# Single replacements in an antibody Fv against a DUF3846 protein

The target was a bacterial protein containing a DUF3846 domain, and the binder was an antibody Fv made of a VH and a VL chain.

Target sequence: MRVLVVEPERRPEVREIDDSLKVMQEIVGGLIQPIYPFDDPVALVCNDEGKLMNLPANRGLRDKDGQFYDIVSGTFFLCGAPADSDHFTSLTPEQIEQYQERFCTPEMFWGMDGRIVCLPLEVD

Starting design: VH: QITLKESGPTLVKPTQTLTLTCTFSGFSLDLPAVALSWIRQPPGKALEWLALIAVGDQQRNNPSLKSRLTVTKDTSKNQVVLTMTNMDPVDTATYYCARTRAGRRFAYWGQGTLVTVSS VL: DIQMTQSPSSLSTSVGDRVTITCRASQGIINGLAWYQQKPGKAPKLLIYEASRLQSGVASRFSGSGSGTDFTFTISSLQPEDVATYFCQQWRSKTFTFGQGTKLEIK

Co-folded model of the target and the binder:
């Protein structure tokens, strides 16, 4: 299935993967945790223990007001997750373009005055 | 057609171990997007999620109960087993098994089984 | 853990009235919220998922809205069969937590 892999400090990469647990665990580096931070039927699959393993901060998730509510640690991937299916699926070409744009600029995170600050990281 | 049914003892004495079985049909727990949870509801109180089991025997437990809970599965029998140690009268509840779809919500529930913990 | 707080805890109103129940999360959950109906002695029934999406086979008088921390469940015109306890559930974190419920009665 066609997915979008997002590594810390890197641009998203389109990858064709088997829909096996083993491959998914290899990508995230451990047990998988699907979360659903989008209005689209798209899953964000990350490491279930990423924060406990001190995996590097990767991308921020923001609410409708632009405020951080979570930071995803470690490599994650995006895949299709239709609401009425028991299977993860490929992203559509439209979804790939949309989420490549959304995650194209890596982010850096640090604490400032009791807040978490995020800056875009320019990479090529 | 998706079905789930809980089975096990309806009466347990304090300090004993509870073992409940969920027998399911119409779906597979070998898919990464599917998980089965145990959820309980004390009489007149809110629902409390206990644990889930997913593909590859990945288990996640409610942190407040994690040392007491074990969830196992037997895919050849379409069964999931909850084991809960050191039962107490406050654990009296209706116990449900329920399926998560894509890990988001519980669309399919068993009928529930009332477990009473008393001496 | 993300705490879910419902309001009101009970509600008594008339057939045909608009019913509104709110749910507040202690942290942002985007649209990671579902609404359930539970009648006495029965398993919960999923009504709304992803904050606003209607589950298949559920009447269109039920709706949900909200994002982030503040969510609303609405029955546009209360029917006699809607007498039940209603509660929300978040699924955004590693655990699932439920609101304490709102008992809905008809005057």
């Amino acid at each position: 299935m066609r997915v979008l892999v997002v590594e810390p400090e890197r641009r998203p990469e389109v990858r064709e993967i088997d829909d096996s647990l083993k491959v998914m665990q290899e990508i995230v580096g451990g047990l998988i945790q699907p979360i659903y931070p989008f209005d689209d039927p798209v899953a964000l699959v990350c490491n279930d223990e990423g924060k406990l393993m001190n995996l590097p901060a990767n991308r921020g998730l923001r609410d409708k007001d632009g405020q951080f509510y979570d930071i995803v640690s470690g490599t994650f991937f995006l895949c299709g997750a239709p609401a009425d299916s028991d299977h993860f699926t490929s992203l559509t070409p439209e979804q790939i373009e949309q989420y490549q744009e959304r995650f194209c600029t890596p982010e850096m995170f640090w604490g400032m005055d009791g807040r978490i600050v995020c800056l875009p990281l320019e990479v090529d | 057609q998706i079905t789930l049914k809980e089975s096990g003892p309806t009466l347990v004495k304090p300090t004993q171990t509870l073992t409940l079985t969920c027998t399911f049909s119409g779906f597979s727990l070998d898919l990464p997007a599917v998980a089965l949870s145990w959820i309980r509801q004390p009489p007149g109180k809110a629902l409390e999620w206990l644990a889930l089991i997913a593909v590859g025997d990945q288990q996640r437990n409610n942190p407040s109960l994690k040392s007491r809970l074990t969830v196992t599965k037997d895919t050849s029998k379409n069964q999931v087993v909850l084991t809960m140690t050191n039962m107490d009268p406050v654990d009296t509840a209706t116990y449900y098994c329920a399926r998560t779809r894509a890990g988001r919500r519980f669309a399919y529930w068993g009928q529930g089984t009332l477990v009473t913990v008393s001496s | 853990d993300i705490q879910m707080t419902q309001s009101p805890s009970s509600l008594s109103t008339s057939v045909g009235d608009r019913v509104t129940i709110t749910c507040r999360a202690s942290q942002g959950i985007i649209n990671g919220l579902a609404w359930y109906q539970q009648k006495p002695g029965k398993a919960p029934k999923l009504l709304i998922y992803e904050a606003s999406r209607l589950q298949s086979g559920v009447a269109s008088r039920f709706s949900g809205s909200g994002s982030g921390t503040d969510f609303t469940f609405t029955i546009s015109s209360l029917q006699p069969e809607d007498v039940a306890t209603y509660f929300c559930q978040q699924w955004r974190s590693k655990t699932f937590t439920f609101g304490q419920g709102t008992k809905l009665e008809i005057k």

The modelled site on the target included a strand from I32 to I35, the loop that followed it through D39, and a second strand from Y69 to V72. It also took in the loop from A81 to F88 and helix residues such as L21, M24 and Q25. This surface mixed hydrophobic side chains with several aspartates.

Binder residues are marked VH or VL below, and unmarked residues belong to the target. Numbering is sequential along each chain and follows no antibody scheme. Each round made one replacement in the parent, meaning the best design up to that point. All structures and binding outcomes were predicted by computer, and none was measured.

## Round 1: VH R101Y

VH R101Y, in CDR-H3, was predicted to be deleterious. It exchanged a flexible, positively charged side chain for an uncharged aromatic one. Neither the starting design nor the variant could be placed reliably on the target, so no contact could account for the result. The arginine was kept.

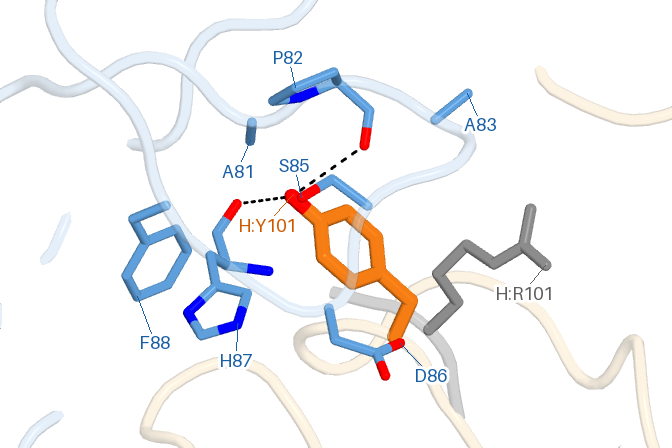
VH R101Y is shown with target residues A81 to A83 and S85 to F88, with the old side chain in gray, the new one in orange and the target's residues in blue. In every panel, a dashed line is a polar contact in that particular model; the text goes by what most predictions agree on, which may be fewer bonds.

## Round 2: VH G56V

In CDR-H2, the prediction for VH G56V was deleterious. Valine adds a branched side chain and restricts a backbone that glycine leaves flexible. Either effect might have mattered, but the binding geometry was uncertain both before and after. The starting design remained the parent.

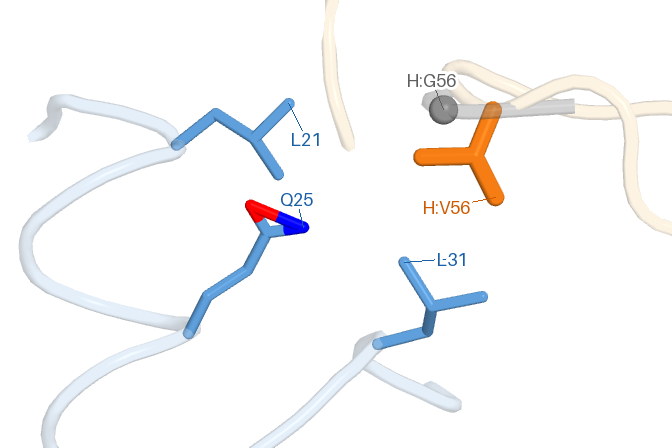
VH G56V is shown near target L21, Q25 and L31, with the old binder superimposed on the new pose.

## Round 3: VH G56R

VH G56R put a long, charged side chain at the same position and was also predicted to be deleterious. Again there was no trustworthy pose to inspect. Since two very different side chains both fared worse than glycine, one reasonable inference was that this position preferred small size or backbone freedom. Glycine stayed.

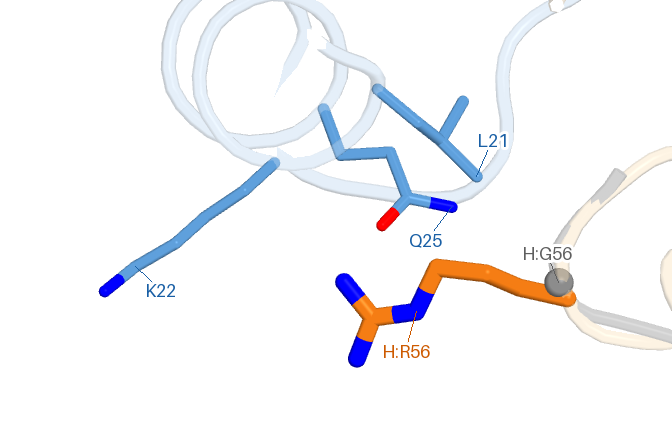
VH G56R is shown beside target L21, K22 and Q25.

## Round 4: VH L31K

The CDR-H1 replacement VH L31K came out as deleterious in the prediction. It put a charged amine where a hydrophobic side chain had been. With the placement of the Fv still unresolved, the cause could not be traced to any target residue, and the parent was unchanged.

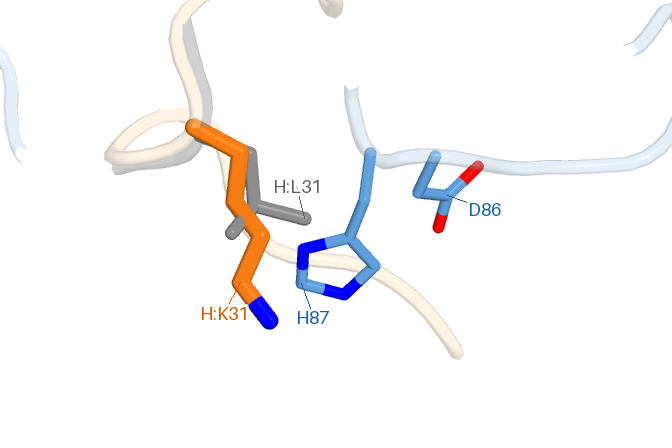
VH L31K is shown with target D86 and H87.

## Round 5: VH R105I

VH R105I, in CDR-H3, was predicted to be strongly beneficial. Whereas the parent had lacked a dependable pose, the variant adopted one, with VH I105 resting against target A83.

Alanine offers a small nonpolar surface, which suits the compact hydrocarbon of isoleucine. Arginine is longer and costly to bury without a charged partner, so removing it may have mattered as much as adding the new contact. The replacement was carried forward.

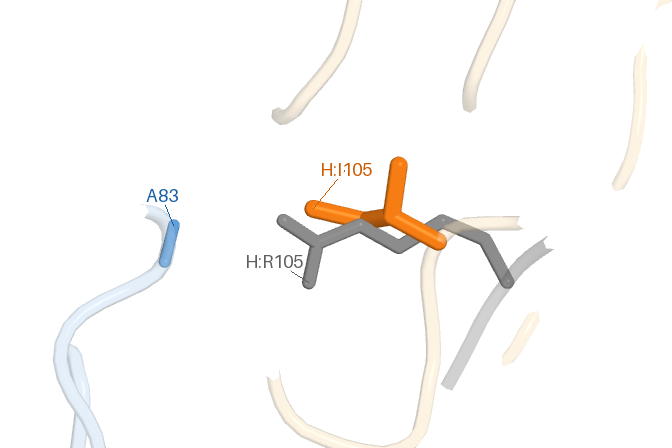
VH R105I is shown next to target A83.

## Round 6: VL K94R

In CDR-L3, VL K94R was predicted to be neutral. The lysine had lain against target Q33. The arginine hydrogen-bonded to Q33, touched I35 and formed a salt bridge with D70.

Arginine's broad guanidinium group can engage several partners at once, but here the added contacts brought no clear predicted advantage, for reasons they did not reveal. The parent kept its lysine.

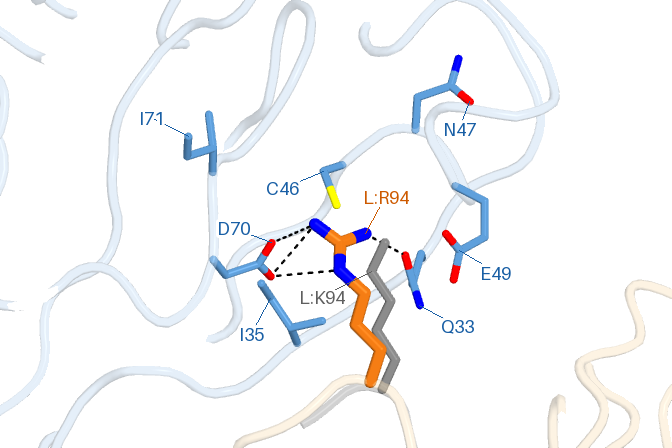
VL K94R is shown among target residues including Q33, I35, D70 and I71.

## Round 7: VL E50V

A deleterious effect was predicted for VL E50V in CDR-L2. The glutamate had leaned on target A83, whereas the shorter valine found no lasting contact. Elsewhere, VL I30 shifted from target D39 to Y69, and VL K94 gained a hydrogen bond to the backbone of D48.

The valine may have been too short to reach A83, so making this position hydrophobic brought no packing in return. The replacement was dropped.

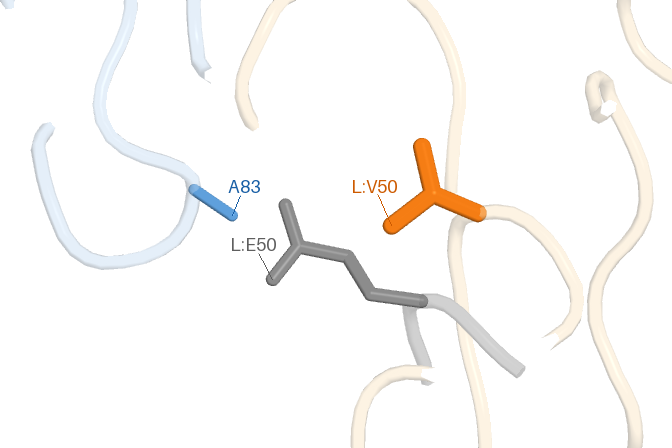
VL E50V is shown with target A83.

## Round 8: VH A33G

VH A33G, in CDR-H1, was predicted to be strongly deleterious. The alanine had nestled against target H87 and F88, and with glycine in its place the Fv no longer had a reliable pose.

Only a methyl group had been removed. It probably filled a small space beside the two target rings, and the extra flexibility of glycine may also have loosened the binder loop. Alanine was retained.

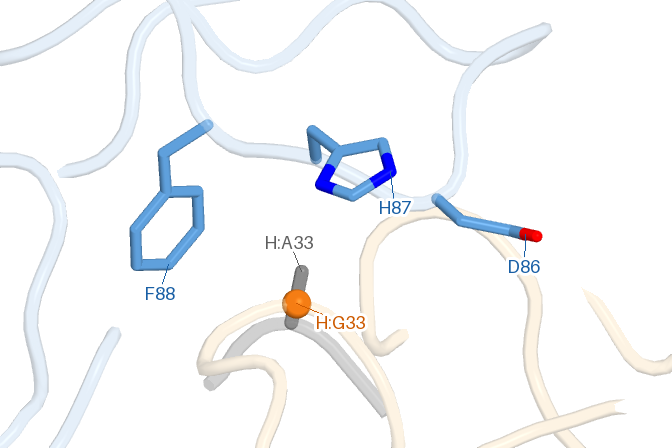
VH A33G is shown alongside target D86, H87 and F88.

## Round 9: VH Q58L

The prediction for VH Q58L, in CDR-H2, was neutral. The glutamine had contacted target L31 and hydrogen-bonded to the backbone of I32. Leucine, whose side chain cannot make such a bond, lay against D48 instead. Either the glutamine's contacts contributed little or the new packing offset their loss. The parent stayed as it was.

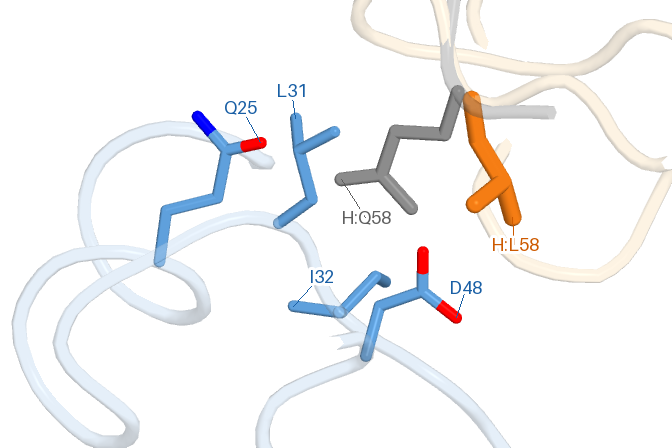
VH Q58L is shown with target Q25, L31, I32 and D48.

## Round 10: VH R99K

VH R99K, in CDR-H3, was likewise predicted to be neutral. Both arginine and lysine formed a salt bridge with target D86, which suggested that a positive charge within reach of the aspartate served equally well in either form. The arginine remained in the parent.

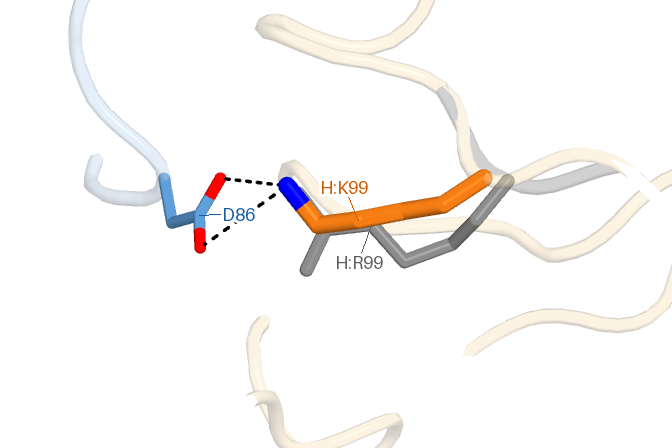
VH R99K is shown beside target D86.

## Round 11: VH Q59L

For VH Q59L in CDR-H2, the predicted effect was neutral. Neither the glutamine nor the leucine made a persistent contact with the target, so the change in polarity probably had little to act on. A residue can belong to a CDR without taking part in the interface. The replacement was not kept.

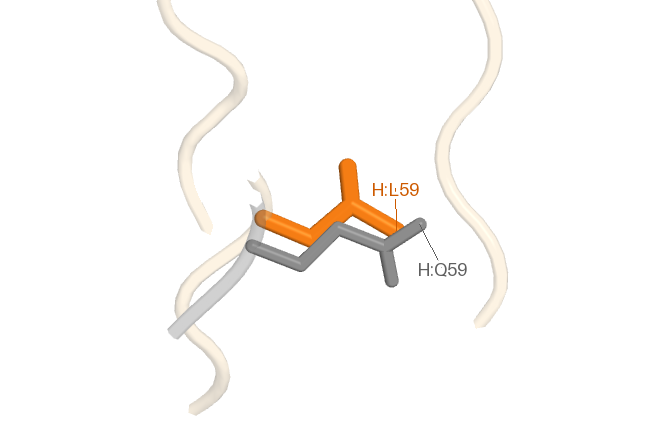
VH Q59L is shown with no target residue near enough to be drawn.

## Round 12: VL I30G

VL I30G, in CDR-L1, was predicted to be beneficial. The isoleucine had pressed against target D39, which the glycine only grazed. Other binder residues took up the contact: the backbone of VL N31 gained a hydrogen bond to D39, and VL R92 gained a salt bridge with D39 along with packing against F38.

A bulky hydrocarbon is a poor partner for a carboxylate, and removing it seemed to let better-matched polar groups approach. The replacement joined VH R105I in the parent.

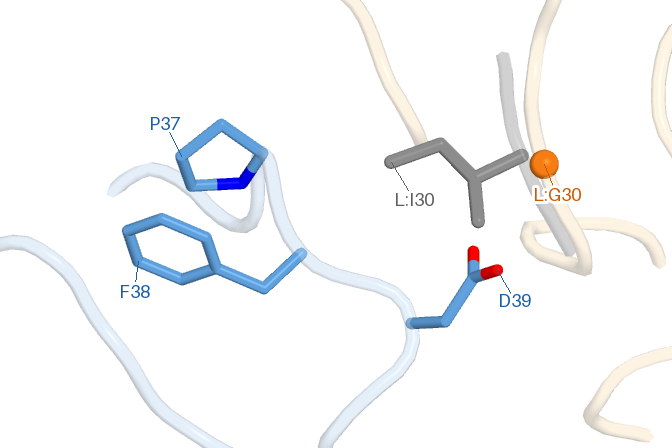
VL I30G is shown with target P37, F38 and D39.

## Round 13: VL R92E

Reversing a charge in CDR-L3 with VL R92E was predicted to be deleterious. The arginine had hydrogen-bonded to the backbones of target Y36 and P37, lain against P37 and F38, and paired with D39. The glutamate held no stable contact, plausibly because it was shorter, could not donate those hydrogen bonds and was repelled by D39.

The changes spread across the interface. VH Q58 lost its hold on target L31 and I32, and VH A102 lost its backbone hydrogen bond with S85. New contacts, including a salt bridge from VL R53 to D84, apparently did not compensate. The arginine stayed.

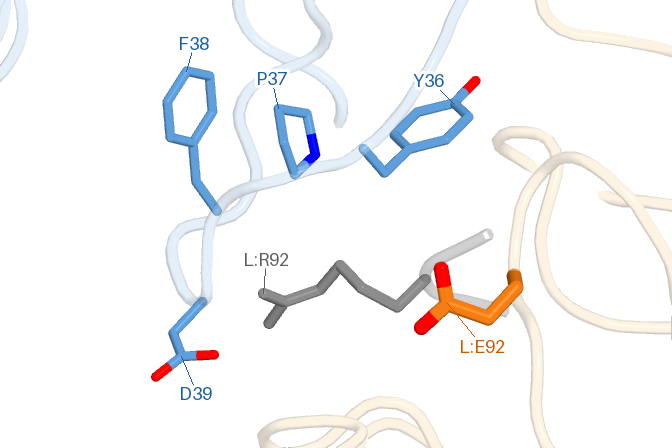
VL R92E is shown near target Y36, P37, F38 and D39.

## Round 14: VL K94R

Made in the parent that now carried VL I30G, VL K94R was predicted to be beneficial. Where the lysine had simply touched target Q33, the arginine hydrogen-bonded to Q33 and the backbone of I71 and formed a salt bridge with D70, although it also approached the like charge of K51. VH R60 gained contact with Q33, while VL E50 lost contact with A83.

The bonds to Q33 and D70 had also appeared in round 6, so they alone could not explain the gain. The two parents differed only by VL I30G, which may have seated the light chain in a way that made the arginine more useful. VL K94R was carried forward.

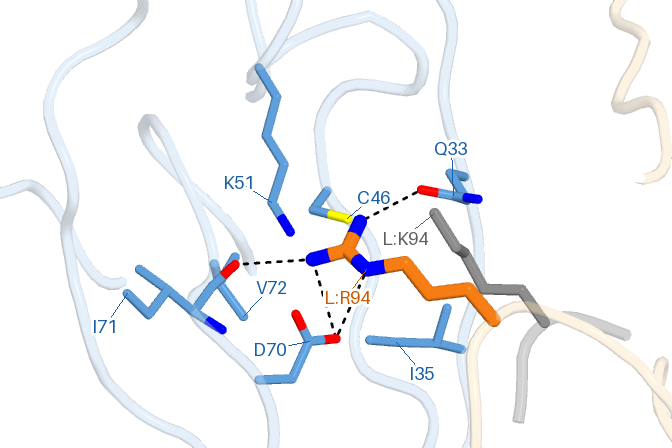
VL K94R is shown among target residues including Q33, K51, D70 and I71.

## Round 15: VH G103Y

In CDR-H3, VH G103Y had a deleterious predicted effect. The glycine had only brushed target Y36, and the tyrosine settled against P34. However, neighboring VH A102 lost both its packing with A83 and its backbone hydrogen bond with S85, and VH R60 parted from Q33.

VH D57 gained contacts with target Q25 and L31, as did VH R101 with A83. The large ring probably displaced CDR-H3 at a cost greater than these gains. Glycine was kept.

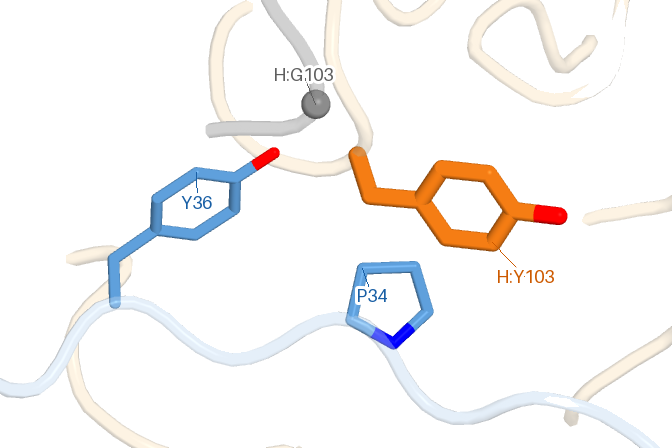
VH G103Y is shown with target P34 and Y36.

## Round 16: VH P32S

VH P32S, in CDR-H1, was predicted to be neutral. The proline had sat against target M24 and F88. The serine gave up M24, stayed against F88 and added a hydrogen bond to its backbone. Nearby, VH A33 gained packing and a backbone hydrogen bond with D86, while VH L31 lost contact with H87. New polar bonds appeared roughly to balance the lost packing, and the parent was unchanged.

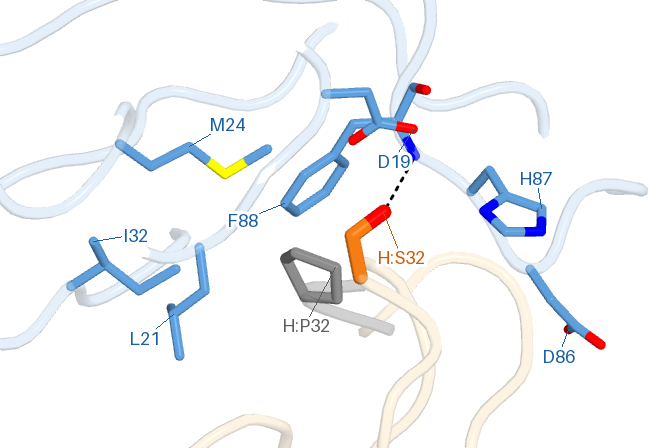
VH P32S is shown among target residues including M24, D86, H87 and F88.

## The final design: VH R105I, VL I30G and VL K94R

The best design overall came from round 14 and carried VH R105I, VL I30G and VL K94R. Together these replacements were predicted to be strongly beneficial relative to the start, and the interface was modelled with moderate confidence.

Final design: VH: QITLKESGPTLVKPTQTLTLTCTFSGFSLDLPAVALSWIRQPPGKALEWLALIAVGDQQRNNPSLKSRLTVTKDTSKNQVVLTMTNMDPVDTATYYCARTRAGRIFAYWGQGTLVTVSS VL: DIQMTQSPSSLSTSVGDRVTITCRASQGIGNGLAWYQQKPGKAPKLLIYEASRLQSGVASRFSGSGSGTDFTFTISSLQPEDVATYFCQQWRSRTFTFGQGTKLEIK

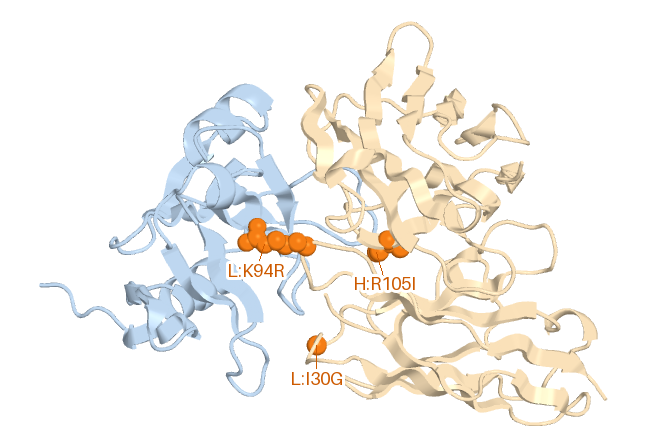
The whole final complex is shown with the target in pale blue, the binder in pale orange and the side chains that differ from the start as orange spheres.

## What the predictions favored for this target

At the target loop from A81 to F88, the predictions favored compact nonpolar side chains. The largest effects came from isoleucine at VH 105, against A83, and alanine at VH 33, against H87 and F88. Either arginine or lysine at VH 99 could pair with D86, and either proline or serine at VH 32 could meet F88.

On the light chain, they favored arginines facing the target's aspartates, with VL R92 at D39 and VL R94 at D70. Glycine was preferred to isoleucine at VL 30, and the advantage of VL R94 over lysine appeared only with that glycine present.

The predictions argued against arginine at VH 105, glycine at VH 33, glutamate at VL 92, valine at VL 50 and a bulky ring at VH 103. They also favored keeping VH L31, VH G56 and VH R101 over the alternatives tried, although those comparisons lacked reliable poses.